# Fitting a minibinder to a PIN family toxin component

The starting design is a helical minibinder of 73 residues that lays its third helix across a largely helical patch of its target, a putative PIN family toxin-antitoxin system toxin component from the DPANN group.

Target sequence: MQKAVLDTNILVSGILYEAGPQAKLLALARLGKFEVFLSVDIISELRSVLLRPKFNLTEREVDSAIKELLKFCKIIVPSEKLNVVKADPDDNAIIEAAVAGRAQFIVSGDKHLLDIKKFRDAKIVNTFEFFKELAEQTGH

Starting binder: DDEDFSEILEFIYEFFSNKKFYEDLAKFLKEPLKELKEEIEKGNASDDIKADYYFFLYVFLASRKEEREYLRQ

Predicted complex (target, then binder):
Amino acid sequence: MQKAVLDTNILVSGILYEAGPQAKLLALARLGKFEVFLSVDIISELRSVLLRPKFNLTEREVDSAIKELLKFCKIIVPSEKLNVVKADPDDNAIIEAAVAGRAQFIVSGDKHLLDIKKFRDAKIVNTFEFFKELAEQTGH
Amino acid sequence: DDEDFSEILEFIYEFFSNKKFYEDLAKFLKEPLKELKEEIEKGNASDDIKADYYFFLYVFLASRKEEREYLRQ
């Protein structure tokens, strides 16, 4: 079972844009095709972003969306603080969760994360690269 | 929004839960996969087109693997 951490913008896009590739990514996780790890820091940032005025969501709507994620995502507790992306605690929280969960993948659209390519055993990929990895591993 | 997301999940769920439709799923996906691959080979496909291609390729391959495991029972 492949294990991944999704950055906050992947989660936001997957929740808000149902026809997009990130929504398809979350659908596979809901079907148990791979595992998604979350941490309290990731959930806190996701909530903060979804509550931004431009999305016009109530607290109830945001908390309902997060509750739906929690039905199939696993909460992990990071055991170490990292400073891999200088001065970006939200990106470092993504990496911290991946290390703690021993995730094989970090899925991100953020150039700063993607430019790392790999941290310890976690590959940092965008959404289409993640689907490609799943397809290649299944075809063997 | 929620309606379209639910429809996509129900479509995928039906194909993976109903073993007798694996051959139909493969036939259904064959032409979309060919068209998406041709778009990628043209060299200017968006990341969304690439994501759709590899998503459907994964669904095709995963359904074939599950069919083989089911038939081995």

On that helix, the binder's Ala51, Tyr54, Phe55 and Tyr58 cover a hydrophobic surface that includes the target's Leu28, Phe128, Phe131 and Ala135. Its Asp52 and Glu66 form salt bridges with the target's Lys24 and Lys33, while its first helix reaches the target's Leu31 and Lys33.

Every structure and binding outcome here comes from computation rather than experiment. Each design changes a few binder residues in the parent, meaning the best design so far.

## 1. Asp47, Asp48 and Leu57

Is it deleterious to put valine in place of Asp47 and isoleucine in place of both Asp48 and Leu57? Yes, severely so in the prediction. In the parent these residues rest on the target's Phe128, Pro21 and Ala135, respectively, but the new design cannot be placed reliably. Three side chains that branch next to the backbone may be too many for this helix.

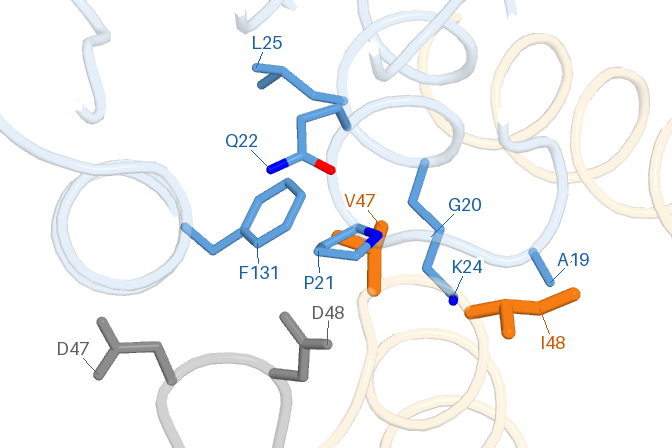
Val47 and Ile48 in the parent's pose near the target's Pro21, Lys24 and Phe131, with old side chains gray, new ones orange and target residues blue. Each close-up shows one of several predicted models, with close polar atoms joined by dashes; a bond that most other predictions lack is treated as absent in the text.

## 2. Asp1 and Phe28

Does methionine in place of Asp1, with glutamate in place of Phe28, give the target a stronger partner? No, a predicted equivalent. Neither position holds a lasting contact with the target, before or after.

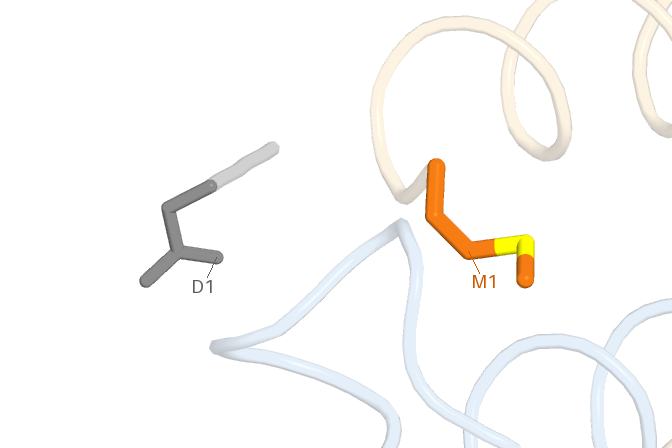
Methionine in place of Asp1, with no target residue near enough to draw.

## 3. Asp2, Tyr54 and Leu57

Is glutamate in place of Asp2, leucine in place of Tyr54 and phenylalanine in place of Leu57 an upgrade? No, it is a large predicted downgrade, with no dependable pose. Tyr54 spans the target's Phe128, Phe131 and Lys132, which leucine may cover poorly. Phenylalanine could also crowd the spot where Leu57 meets the target's Ala135.

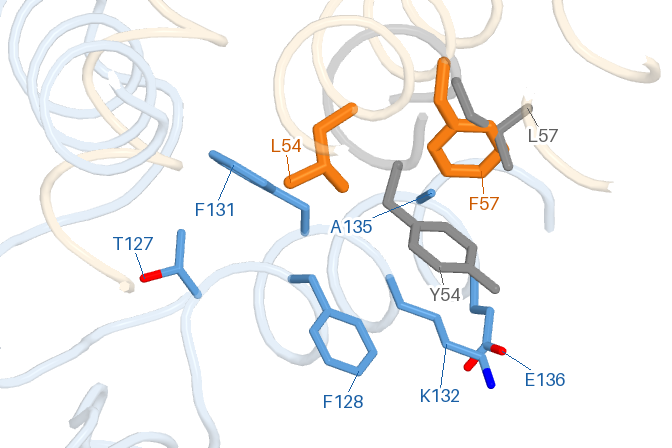
Leu54 and Phe57 in the parent's pose, beside the target's Phe128, Phe131, Lys132 and Ala135.

## 4. Asp1, Asp4 and Phe55

Better, worse or a tie: asparagine in place of Asp1, phenylalanine in place of Asp4 and glutamate in place of Phe55? Far worse, as modelled, and the binder's placement becomes uncertain. Only Phe55 has steady contacts in the parent, with the target's Lys24, Leu28 and Phe131. Burying a charge on that greasy surface is the likeliest problem.

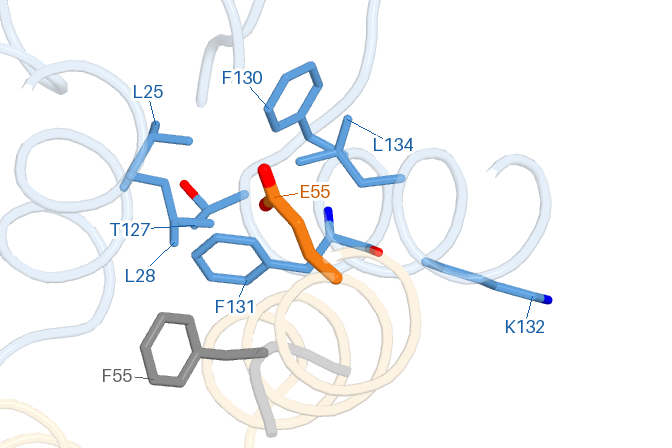
Glu55 in the parent's pose, near the target's Leu25, Leu28 and Phe131.

## 5. Asp2 and Leu9

How does glycine in place of Asp2, with lysine in place of Leu9, affect affinity? It is predicted to lower it sharply. Leu9 grazes the target's Ala27, the lysine brushes Glu18, Ala23 and Ala27, and position 2 stays out of steady contact. Such faint contacts do not explain the drop.

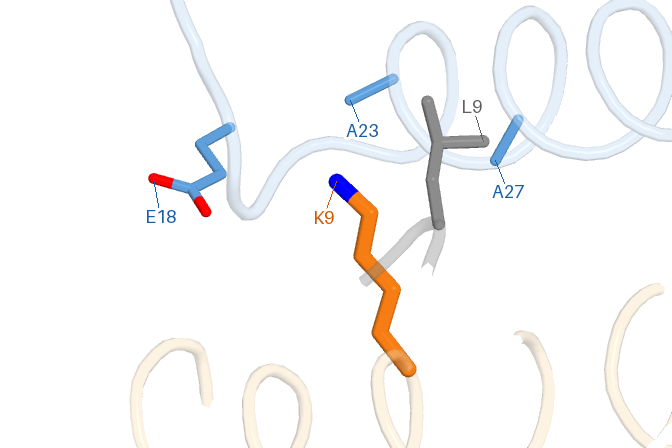
Lysine in place of Leu9, near the target's Glu18, Ala23 and Ala27.

## 6. Asp4 and Leu61

Is tyrosine in place of Asp4, with methionine in place of Leu61, deleterious? No, it is computed to be neutral. Methionine, another flexible hydrophobic residue, lies against the target's Ala135 and Thr138 just as leucine does. Position 4 makes no lasting contact either way.

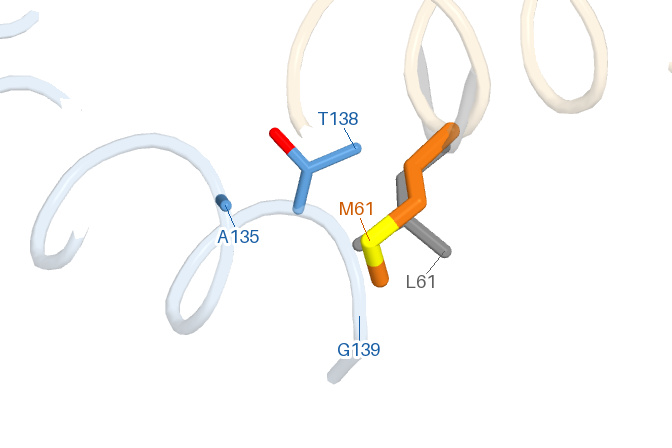
Methionine in place of Leu61, beside the target's Ala135, Thr138 and Gly139.

## 7. Phe5 and Tyr54

Does tryptophan in place of Phe5, with phenylalanine in place of Tyr54, make a stronger partner? No, the two designs are predicted to be about equal. Trp5 gains a contact with the target's Lys24, and Phe54 keeps all three of tyrosine's neighbors, suggesting that the ring matters more than the hydroxyl. The starting design remains the parent.

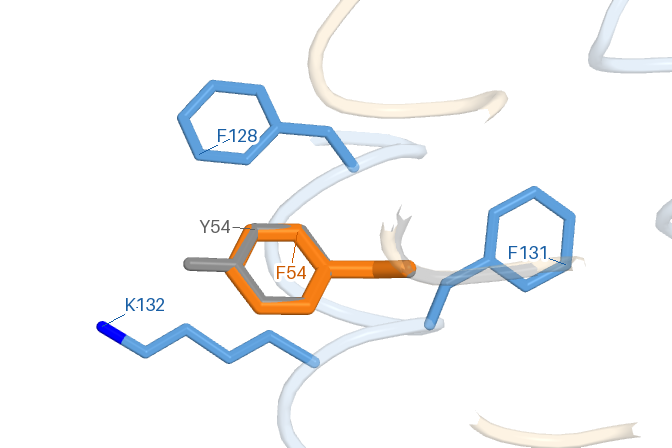
Phenylalanine in place of Tyr54, with the target's Phe128, Phe131 and Lys132.

## 8. Glu3, Phe5 and Tyr58

Is arginine in place of Glu3, tyrosine in place of Phe5 and methionine in place of Tyr58 an upgrade? No, it is a predicted downgrade. Met58 keeps the target's Leu28, Leu134 and Ala135 but loses Lys33 and Thr138, perhaps for want of a broad ring. The binder's Glu66 also loses its salt bridge, although its Phe16 picks up the target's Leu28. Positions 3 and 5 make no steady contact.

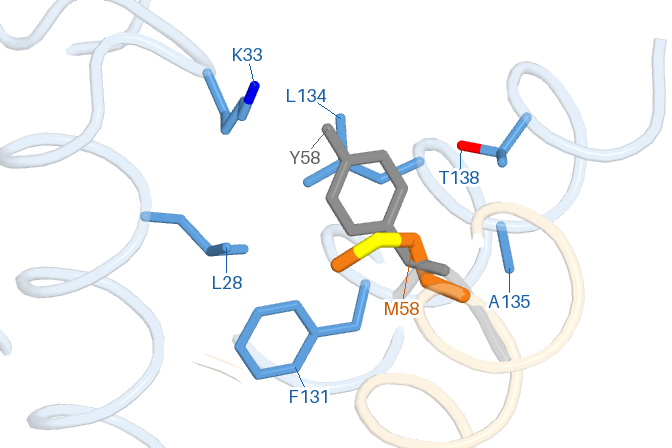
Methionine in place of Tyr58, among the target's Leu28, Lys33, Leu134, Ala135 and Thr138.

## 9. Phe5, Ala26 and Ser63

Better, worse or a tie: tryptophan in place of Phe5, isoleucine in place of Ala26 and valine in place of Ser63? Better by prediction, so this becomes the parent. Trp5 lies against the target's Ala19 and Lys24 and hydrogen-bonds to the backbone of Glu18, which phenylalanine's side chain cannot do. Ile26 and Val63 have no steady target contacts, but they may help indirectly, since Trp5 brings no gain in design 7.

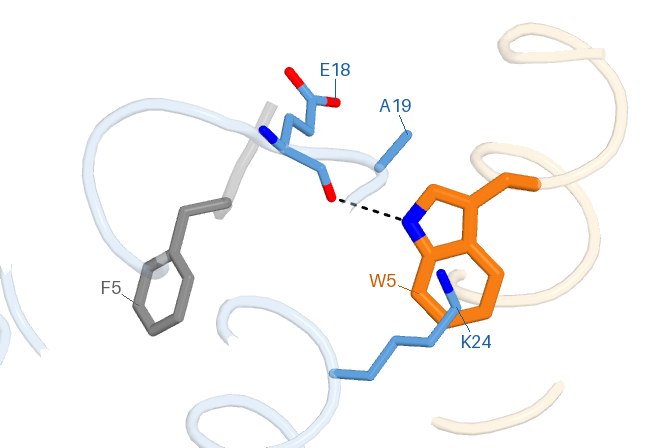
Tryptophan in place of Phe5, with the target's Glu18, Ala19 and Lys24.

## 10. Leu9 and Glu14

How does lysine in place of Leu9, with alanine in place of Glu14, affect affinity? It is expected to raise it, and both changes carry forward. Position 9 loses its light touch on the target's Ala27, and neither new residue holds a contact, leaving the gain unexplained. The same lysine appears in design 5, so its companions evidently matter.

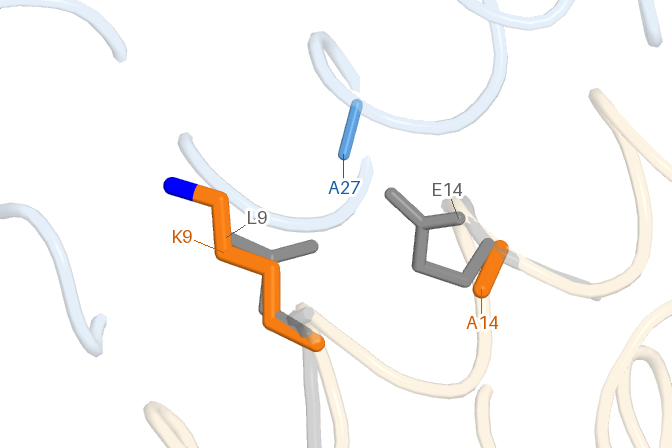
Lysine in place of Leu9 and alanine in place of Glu14, with the target's Ala27.

## 11. Tyr13, Phe56 and Tyr58

Is it deleterious to put glutamate in place of Tyr13, glycine in place of Phe56 and phenylalanine in place of Tyr58? Yes, the predicted loss is large. Phe58 keeps tyrosine's contacts, but position 13 lets go of the target's Ala27 and Leu31, and position 56 of Lys24. The binder's Trp5 also loses its hydrogen bond and, along with Asp2, its contact with the target's Ala19. Removing two rings and putting glycine in a helix probably loosens the fit.

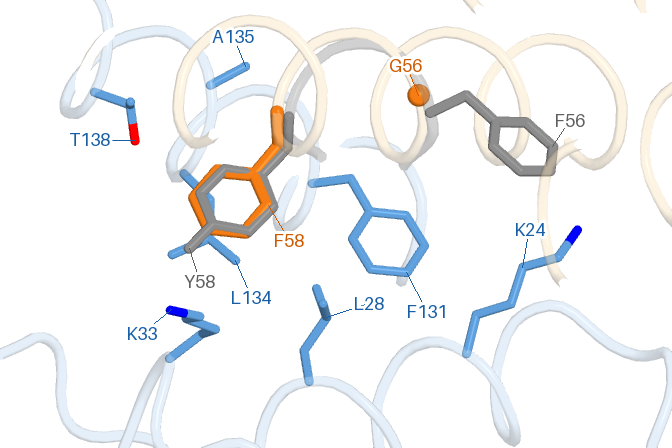
Phe58 and Gly56, with the target's Lys24, Leu28, Lys33 and Ala135.

## 12. Phe56, Leu57 and Val59

Does tryptophan in place of Phe56, glycine in place of Leu57 and threonine in place of Val59 make a stronger partner? No, a much weaker one is predicted, with no reliable pose. The parent's residues meet the target's Lys24, Ala135 and, lightly, Leu28. Glycine removes the side chain facing Ala135 and may destabilize the helix, though any of the three could contribute.

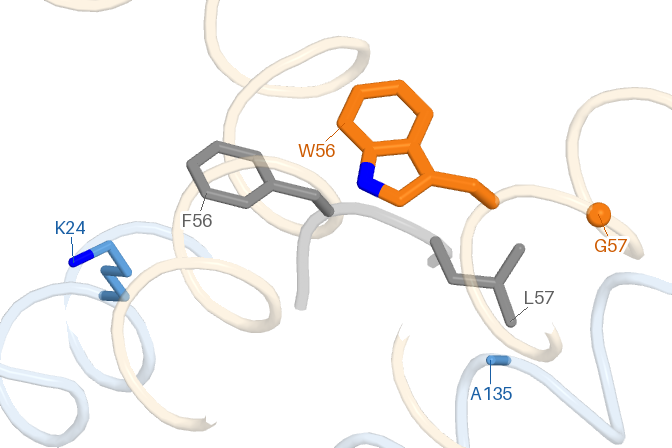
Trp56 and Gly57 in the parent's pose, near the target's Lys24 and Ala135.

## 13. Tyr13, Lys19 and Arg72

Is phenylalanine in place of Tyr13, proline in place of Lys19 and alanine in place of Arg72 an upgrade? No, the model makes it a downgrade. Phe13 keeps the target's Ala27 and Leu31 and adds Arg30, while the other two positions stay off the interface. The contacts offer no explanation, though proline might strain the binder's loop.

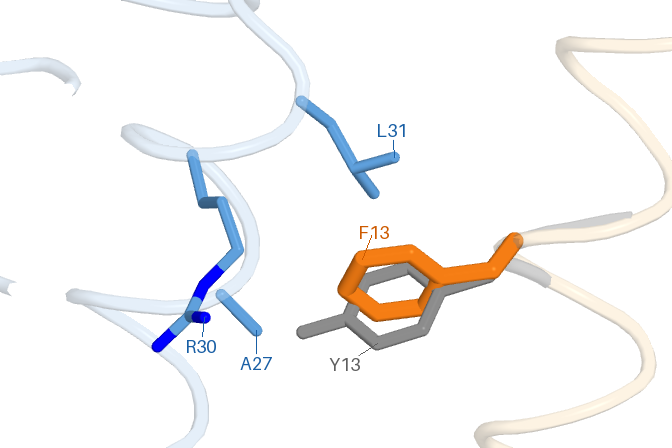
Phenylalanine in place of Tyr13, beside the target's Ala27, Arg30 and Leu31.

## 14. Glu3, Tyr13 and Ser17

Better, worse or a tie: tyrosine in place of Glu3, phenylalanine in place of Tyr13 and arginine in place of Ser17? Better, as computed, making this the new parent. Phe13 again adds the target's Arg30. Tyr3 now brushes the target's Lys24, and Arg17 grazes Arg30 as well as the Leu31 that serine skims, while the binder's Asp2 loses the target's Ala19. Broader coverage may help, but design 13 cautions against crediting Phe13 alone.

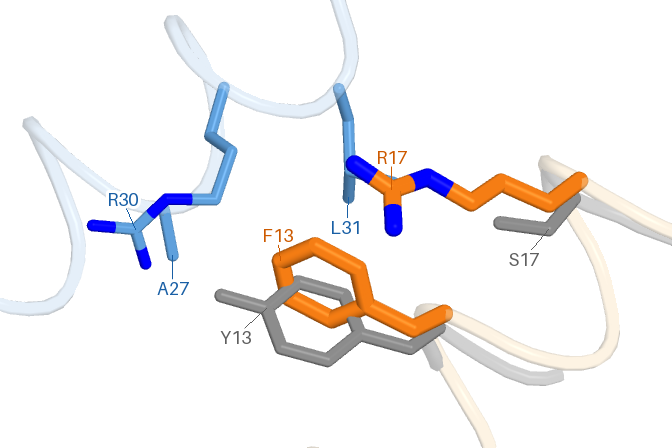
Phe13 and Arg17, with the target's Ala27, Arg30 and Leu31.

## 15. Phe16, Ala51 and Leu57

How do glycine in place of Phe16, leucine in place of Ala51 and alanine in place of Leu57 affect affinity? They are predicted to lower it greatly, leaving the pose in doubt. Ala51 nestles among the target's Pro21, Thr127, Phe128 and Phe131, where leucine may not fit. The other changes strip away side chains that cover the target's Leu31, Lys33 and Ala135.

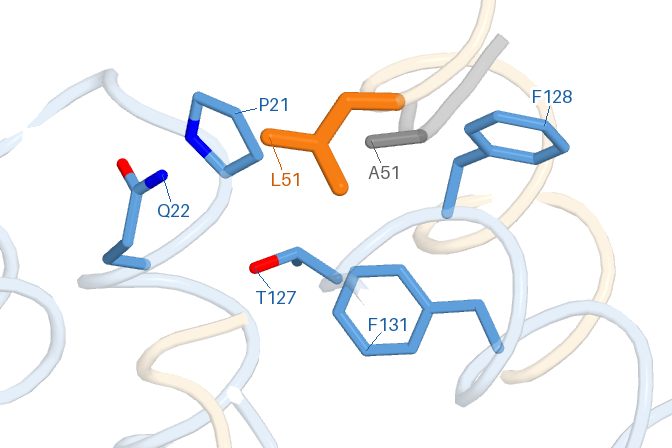
Leu51 in the parent's pose, among the target's Pro21, Thr127, Phe128 and Phe131.

## 16. Phe13 and Phe16

Is leucine in place of Phe13, with alanine in place of Phe16, deleterious? Yes, strongly so in the model. Leu13 retains only a glancing contact with the target's Leu31, and Ala16 loses both Leu31 and Lys33. A salt bridge that the parent's Lys9 now makes with the target's Glu18 disappears, as do the contacts of the binder's Ala51 with Thr127 and Phe56 with Lys24. The two rings seem to help seat the whole binder.

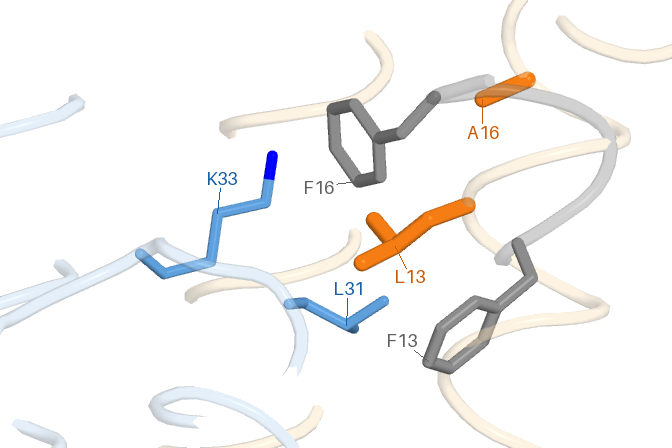
Leu13 and Ala16, near the target's Leu31 and Lys33.

## 17. Trp5 and Lys50

Does tyrosine in place of both Trp5 and Lys50 make a stronger partner? No, a far weaker one is predicted, without a trustworthy pose. Tyrosine may be unable to copy Trp5's hydrogen bond to the target's Glu18, and a rigid ring may fit poorly where Lys50 rests on the target's Phe128.

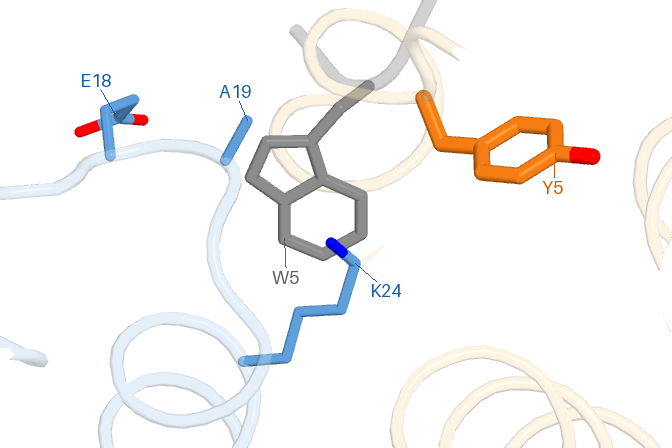
Tyr5 in the parent's pose, near the target's Glu18, Ala19 and Lys24.

## What this target wants

Design 14 is the best overall, with a confidently modelled interface and far better predicted binding than the start. It carries Tyr3, Trp5, Lys9, Phe13, Ala14, Arg17, Ile26 and Val63.

Final binder: DDYDWSEIKEFIFAFFRNKKFYEDLIKFLKEPLKELKEEIEKGNASDDIKADYYFFLYVFLAVRKEEREYLRQ

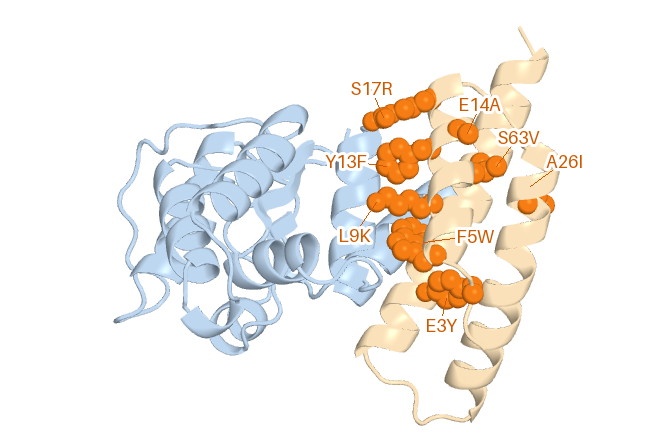
The final complex, with the target pale blue, the binder pale orange and the changed side chains as orange spheres.

The predictions favor keeping the third helix's binding face: a small Ala51, rings at 54, 55, 56 and 58, and leucine at 57, with leucine or methionine at 61. The binder's Asp47, Asp48 and Lys50 line one edge, and its Asp52 and Glu66 pair with the target's Lys24 and Lys33.

On the first helix, they favor tryptophan at 5 for the target's Glu18 backbone, and rings at 13 and 16 around the target's Leu31. Lysine at 9 can pair with the target's Glu18, but it sits near the like-charged Arg30 and its value depends on context.

Because these changes come in groups, the lessons for single positions are inferences. Still, the predictions argue against charge at 55, bulk at 51, glycine in the contact helices, and trading the interface rings for smaller side chains.